# Shaping a minibinder against a HutD family protein

How do you cover the oily patches of a protein surface without stranding the charges and backbone groups between them? That is the problem posed by this largely β-stranded site on a HutD family protein from Eubacteriales, approached here with a 68-residue minibinder.

Target sequence: MEMRKLPREGHKVSTWSGGSTTQVYIFPEEADYGKRDFLFRVSSAGVDCNRSDFTPLPGVERHIMVLNGALRLLYEGHGEKDLAVLEQDTFSGDWHTVSLGQAQDFNLMLREGTKGCIRGLRLKAGESHTFTFFPGEKGVLLLYQGSGEANQLSLSEWDGLLCQGPGELNVRAQTDCILTLARVQQQ

Starting binder: MKKEKLVYAALGLSDEGDSYLIELEFVFKDEKGKLFRLIDDQYIVKKSKFKEEGLKIIKDNFKKQLKR

Folding the sequences together gives this model.
Amino acid sequence: MEMRKLPREGHKVSTWSGGSTTQVYIFPEEADYGKRDFLFRVSSAGVDCNRSDFTPLPGVERHIMVLNGALRLLYEGHGEKDLAVLEQDTFSGDWHTVSLGQAQDFNLMLREGTKGCIRGLRLKAGESHTFTFFPGEKGVLLLYQGSGEANQLSLSEWDGLLCQGPGELNVRAQTDCILTLARVQQQ
Amino acid sequence: MKKEKLVYAALGLSDEGDSYLIELEFVFKDEKGKLFRLIDDQYIVKKSKFKEEGLKIIKDNFKKQLKR
Repeated sequence: MEMRKLPREGHKVSTWSGGSTTQVYIFPEEADYGKRDFLFRVSSAGVDCNRSDFTPLPGVERHIMVLNGALRLLYEGHGEKDLAVLEQDTFSGDWHTVSLGQAQDFNLMLREGTKGCIRGLRLKAGESHTFTFFPGEKGVLLLYQGSGEANQLSLSEWDGLLCQGPGELNVRAQTDCILTLARVQQQ
Repeated sequence: MKKEKLVYAALGLSDEGDSYLIELEFVFKDEKGKLFRLIDDQYIVKKSKFKEEGLKIIKDNFKKQLKR
């Protein structure tokens, strides 16, 4: 399976009034978040304020997961959701959305009918897990906490990994780990 | 016209002490025969709230995906 390490030091970090956002991967790789010319984007935001009003993102499907802390998401006219660690929700960037609480999160943004999902996983030191990938599927892993190996590639905390299916990714934890995986089907 | 067909669904339920871990995966096939995942999700629910909240999570997710 084709793979490329996305080292921590290569992540693009943006600071805003209520926290920071780390971009782990954007596709196509020449795309720019501000121009909205991406098909999908994988990021992690540190929310250091008690209330965040989300920037509207028309036409964007959003998947959010909590990595640390907790959030309550308020979707105007579309309900609300409480998220504990590794819980997730899917919502529309068209919605007026407010988050309450402080957290580190993990986000997948999808445009133009692109299909994808996210998953979180805790592994104890010495444990392994295998992810599978369909033909035409891309995977973006973030090793949020701890250290380990993925198909013999060493990963340190905050390292990402880009995978291109078909194939399998075997992750072995060296320390206790929290990791996330976004899987996106190529159009 | 229905453009997506459910091919595979999986439900995992794991005992985590005072909570259950609920895992859900739905795999679809589009009109071109490409497989994709729509939900690959985890929920943690207190055992004391499983009948009220956990079963609702499971039911609502299946209901939503089976109607696509």

Every structure and outcome here is computed, with the effect of each change inferred from a modelled interface rather than measured.

The binder makes most of its contacts through its third strand. Its V27 and L35 rest on target F134, while its E4, E23 and R37 form salt bridges with target K115, R119 and E137, respectively. Each mutant is compared with the parent sequence, the best design so far.

## D41P and Y43K

On the third strand, binder D41 leans on target Q88, and Y43 grazes target K81 and E87. Is this mutant a stronger or a weaker candidate?

Prediction: Stronger, it seems, and it becomes the parent sequence. P41 has no lasting contact and K43 only brushes target E87, but binder L21, E23 and I39 gain packing on target L86, R119 and C117. The strands may settle better, despite losing some hydrogen bonds, though neither change can be credited alone.

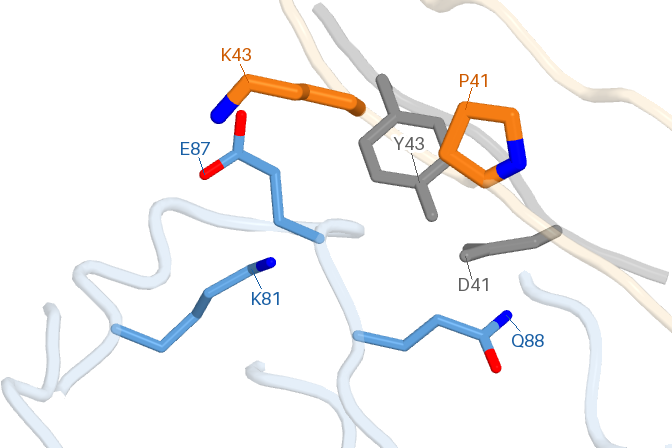
D41P and Y43K near target K81, E87 and Q88, with old side chains gray, new ones orange and target residues blue. Throughout, dashed lines are the polar contacts of just the one model drawn; a bond that most other predictions lack is treated as absent in the text.

## E23D, Q42S and K43Y

Binder E23, on the second strand, pairs with target R119. Q42 hydrogen-bonds to the target backbone at L86, Q88 and G120, and K43 skims target E87. Might we expect poorer binding?

Prediction: Yes, far poorer. No reliable complex emerges. Shortening two contacting side chains may cost reach, but the three changes cannot be separated.

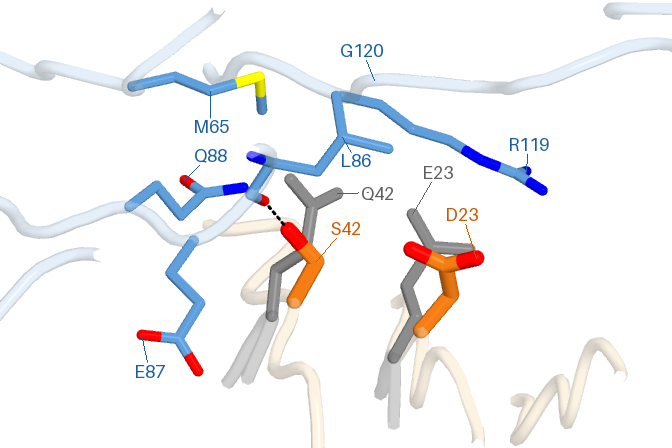
Q42S and E23D beside target L86, Q88, R119 and G120.

## Q42N

Besides its hydrogen bonds, binder Q42 nestles against target L86 and Q88. What happens to binding if we shorten it by one carbon?

Prediction: Nothing really, and the parent sequence stays. N42 bonds to target Q88 and the L86 backbone but misses G120. A new salt bridge from binder E25 to target R183 may help compensate.

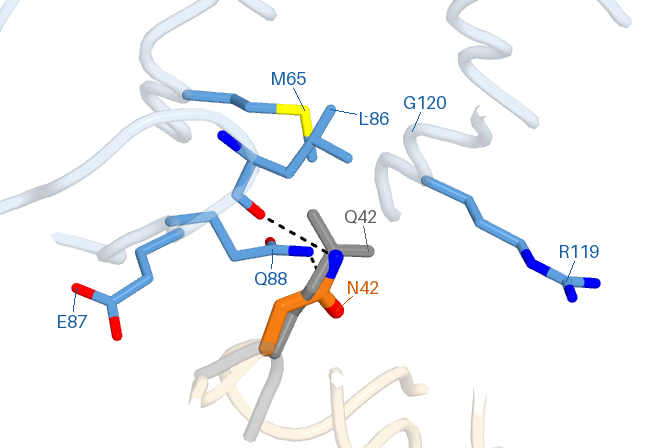
Q42N among target L86, Q88 and G120.

## E16D and L21F

Binder E16, on the first strand, pairs with target R122, while L21, on the second, lies against target L86. Would this mutant lose its grip?

Prediction: Yes, its grip should loosen greatly. D16 hardly reaches target R122. F21 still meets target L86, but binder Q42 loses contact there. A broken salt bridge and a bulky ring are both suspects.

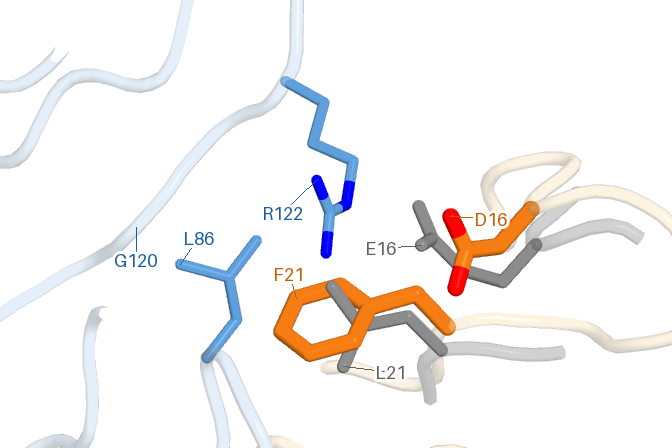
L21F and E16D near target L86 and R122.

## V27I and L35A

Binder V27 and L35 cover target F134 from neighboring strands. Does enlarging one and trimming the other make a stronger or a weaker candidate?

Prediction: Weaker, it seems. Both replacements still touch target F134, but isoleucine's extra carbon may not make up for the nonpolar surface that alanine gives away.

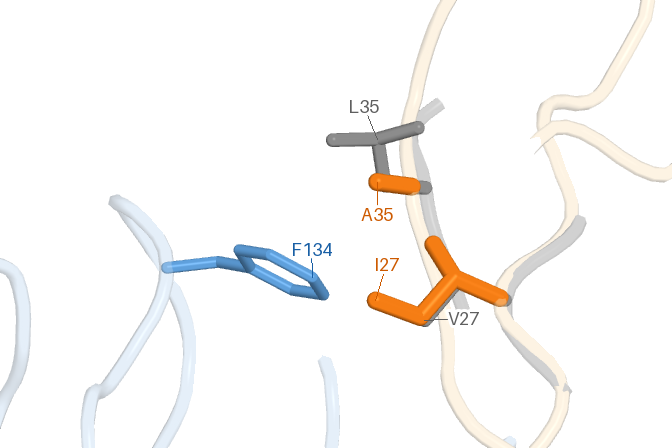
L35A and V27I at target F134.

## E16K, Q42Y and K43E

Binder E16 pairs with target R122, Q42 bonds to the target backbone, and K43 lies just at the edge of target E87. Should this mutant bind more poorly?

Prediction: Yes, much more poorly, with no dependable placement on the target. Both charge reversals could set like charges together, and tyrosine may be too large, but their shares are unknown.

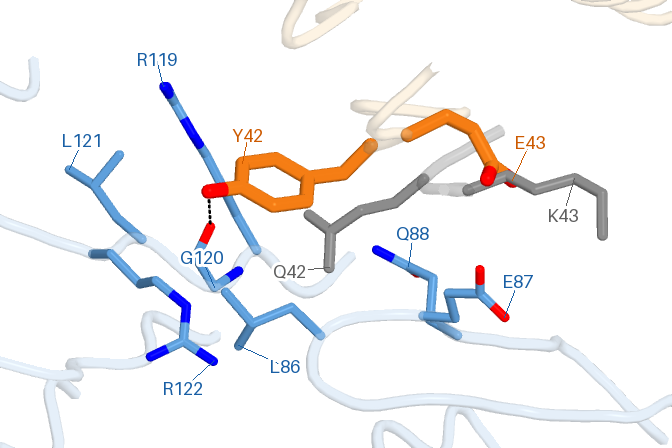
Q42Y and K43E near target L86, E87, Q88 and G120.

## E23S

Binder E23 packs against target R119 and forms a salt bridge with it. What happens if we go with a small, neutral serine?

Prediction: Binding improves, and this becomes the parent sequence. S23 makes no persistent contact, so the contacts do not explain the gain. Perhaps the salt bridge never repaid the cost of stripping water from its charges.

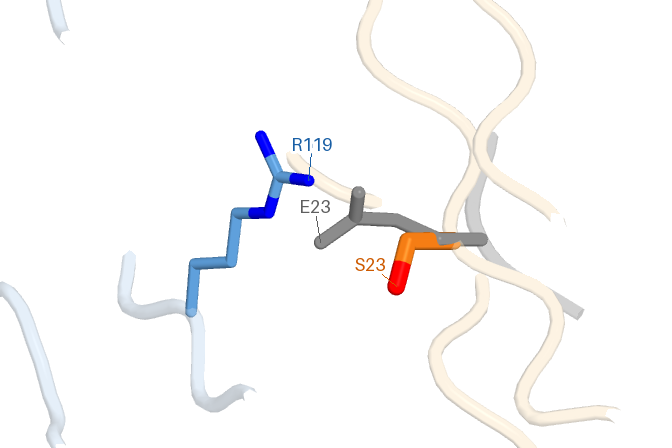
E23S opposite target R119.

## E4L and I44L

Binder E4, on the first strand, pairs with target K115. I44 rests on target E87 and bonds to it through the backbone. Would two leucines loosen the grip?

Prediction: Yes, considerably. L44 keeps its contacts, whereas L4 lets go of target K115. The lost charge pair is the visible suspect, although leucine also favors strands less than isoleucine does.

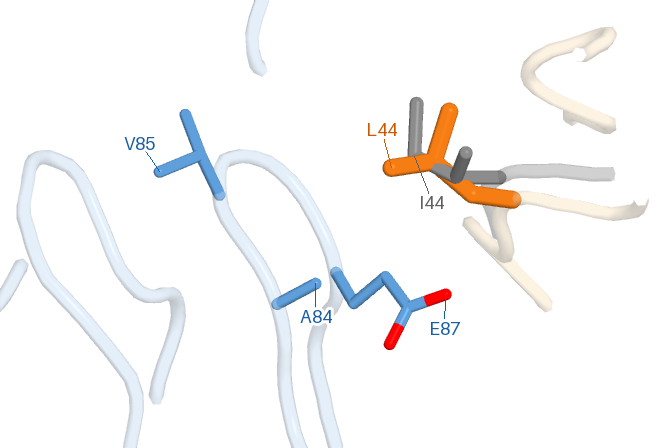
I44L beside target V85 and E87.

## Q42A

The side chain of binder Q42 reaches the target backbone at L86 and G120. Does cutting it to a methyl group give a stronger or a weaker candidate?

Prediction: Neither; it seems equivalent, so the parent sequence stays. A42 merely rests on target Q88, while binder F36 gains packing on target Q185. In this background, other contacts apparently suffice.

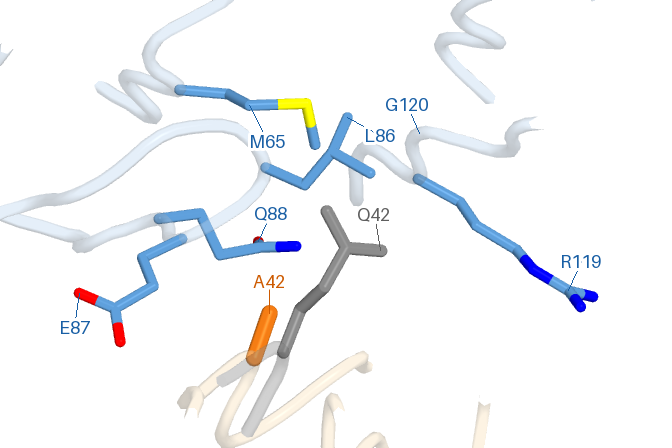
Q42A among target L86, Q88 and G120.

## F36N, I39N and K43R

Along the third strand, binder F36 packs against target K115, I39 meets target C117, and K43 now pairs with target E87. Might these changes weaken binding?

Prediction: Yes, far weaker binding is expected. Both asparagines keep their neighbors, but polar amides probably cover a lysine stem and a cysteine poorly. R43 also trades the salt bridge for a bond to the target Q88 backbone and sits near positive target K81, so the cause may be shared.

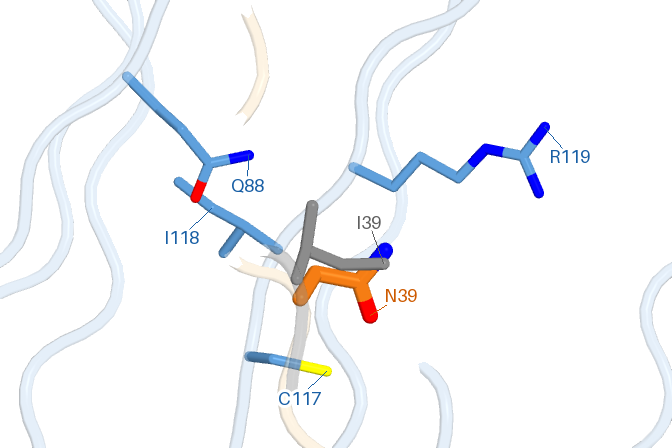
I39N near target C117 and R119.

## L21F

Binder L21 makes a nonpolar contact with target L86. What happens with phenylalanine as the only change?

Prediction: Binding gets much weaker. F21 still touches target L86, but binder Q42 stops packing there, as it did when L21F came with E16D. The ring probably crowds this spot, and could account for that earlier decline by itself.

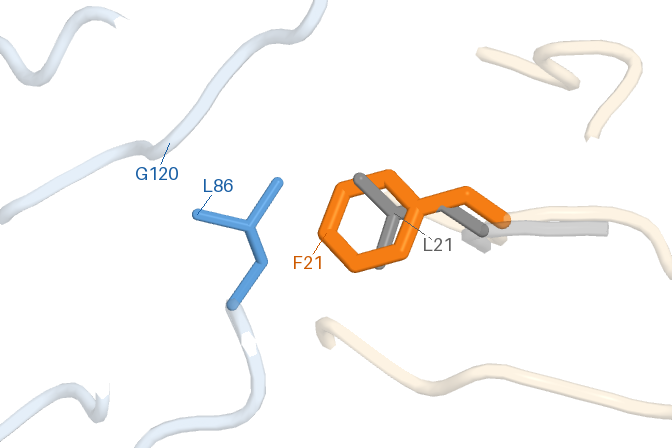
L21F beside target L86 and G120.

## E16P and L38M

Binder E16 lies along target R122 in a salt bridge, while L38 scarcely meets target C117. Would this mutant lose its hold?

Prediction: Yes, its hold should loosen. M38 stays marginal, and P16 only grazes target R122. Proline removes both the charge and a backbone NH, making it the likelier cause, though it is not tested alone.

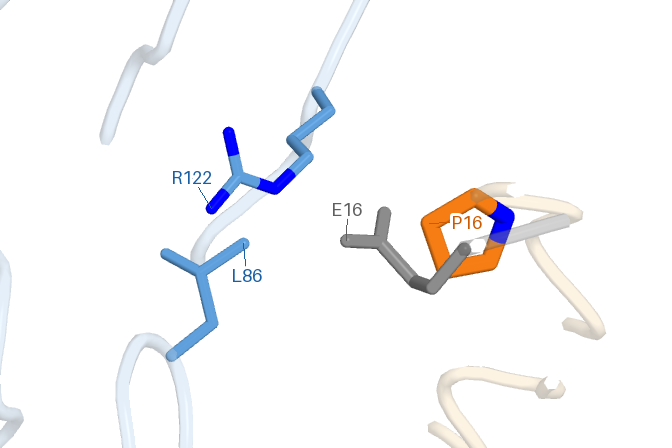
E16P near target L86 and R122.

## V27F and R37M

Binder V27 touches target F134. R37 packs against target F134 and R183, bonds to the target T132 backbone and pairs with target E137. Is this mutant a stronger or a weaker candidate?

Prediction: Far weaker, it seems, with no convincing complex. Methionine cannot replace arginine's polar bonds, and a ring at binder position 27 may add crowding.

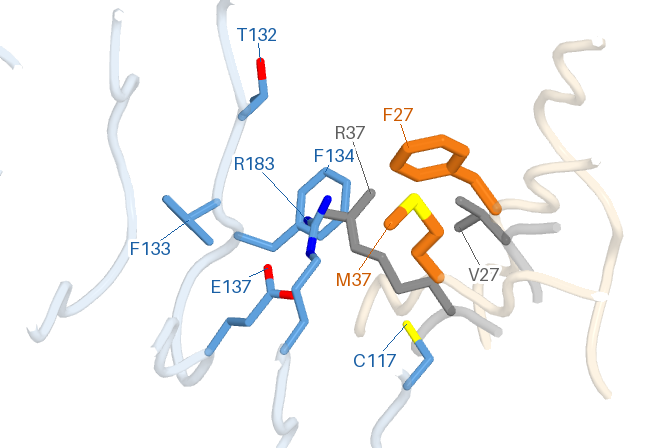
R37M and V27F around target T132, F134, E137 and R183.

## L35I, R37Q and K43I

Binder L35 covers target F134, while R37 and K43 pair with target E137 and E87. Might we expect poorer binding?

Prediction: Yes, far poorer; the binder's position becomes uncertain. Glutamine can hydrogen-bond but lacks arginine's charge and reach. Both mutants lacking R37 fare this way, which suggests it matters, although each carries other changes.

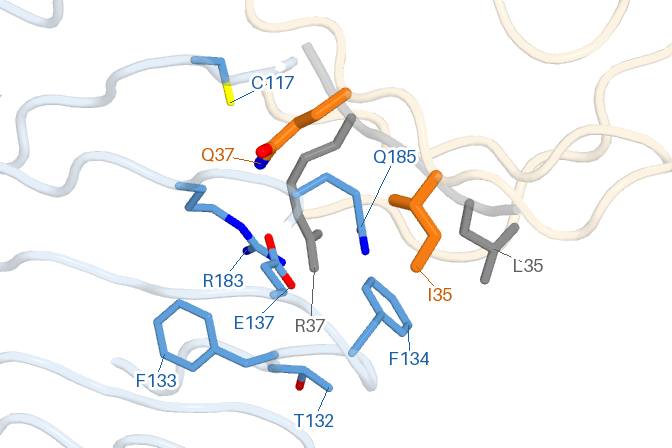
R37Q and L35I around target T132, F134 and E137.

## S19K, Y20W and K43Q

Binder S19 and Y20, on the second strand, have no lasting target contact, while K43 pairs with target E87. What happens to binding with all three replaced?

Prediction: It improves, giving a new parent sequence. K19 and W20 stay clear of the target, Q43 only brushes target K81 and E87, and binder S23 now packs on target R119. These contacts explain little; an effect on the binder's own strands is possible.

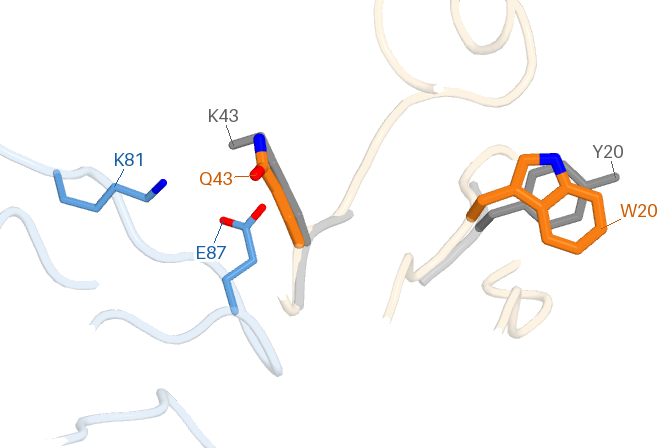
K43Q and Y20W, with target K81 and E87.

## Q42A

In this parent sequence, binder Q42 bonds to the target backbone at L86, Q88 and G120, and also packs against target R119. Would alanine loosen the grip here?

Prediction: Yes, severely, leaving no trustworthy complex. The same change was neutral before S19K, Y20W and K43Q. With the salt bridge from binder K43 gone, this region may depend more on glutamine.

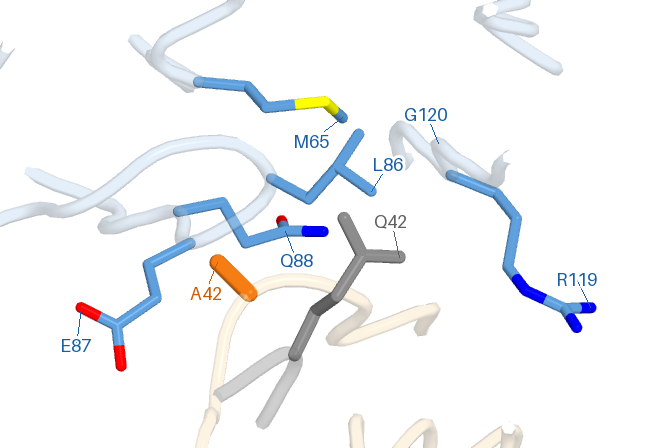
Q42A laid onto the parent sequence's pose, among target L86, Q88, R119 and G120.

## What does this target want?

The best design carries S19K, Y20W, E23S, D41P and Y43Q relative to the start. It is predicted to bind far better, through a confidently modelled interface.

Final binder: MKKEKLVYAALGLSDEGDKWLISLEFVFKDEKGKLFRLIDPQQIVKKSKFKEEGLKIIKDNFKKQLKR

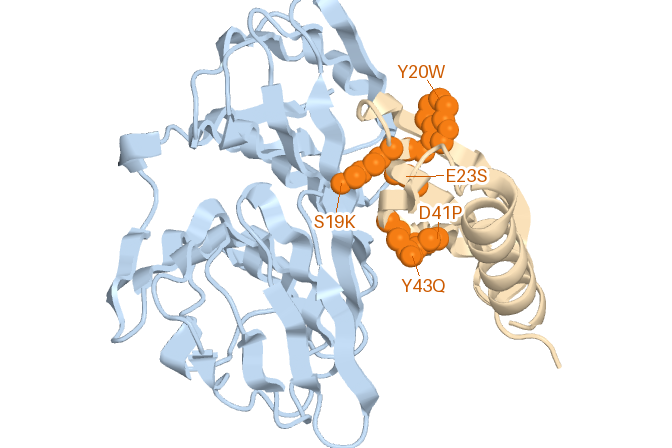
The final complex, with the target pale blue, the binder pale orange and changed side chains as orange spheres.

The predictions favor keeping binder R37 to reach target T132 and E137, and binder Q42 to bond with the target backbone, since alanine is tolerated in only one of two backgrounds. Around these, they favor nonpolar side chains: binder L21 on target L86, V27 and L35 on target F134, F36 on target K115, and I39 on target C117. Binder I44 adds a backbone bond to target E87.

They also favor binder E4 and E16 opposite target K115 and R122, but small, neutral S23 opposite target R119, so not every salt bridge is worth keeping.

The clearest thing to avoid is phenylalanine at binder position 21. Evidence from combined changes also argues against replacing R37, shrinking L35, making positions 36 and 39 polar, and disturbing E4 or E16.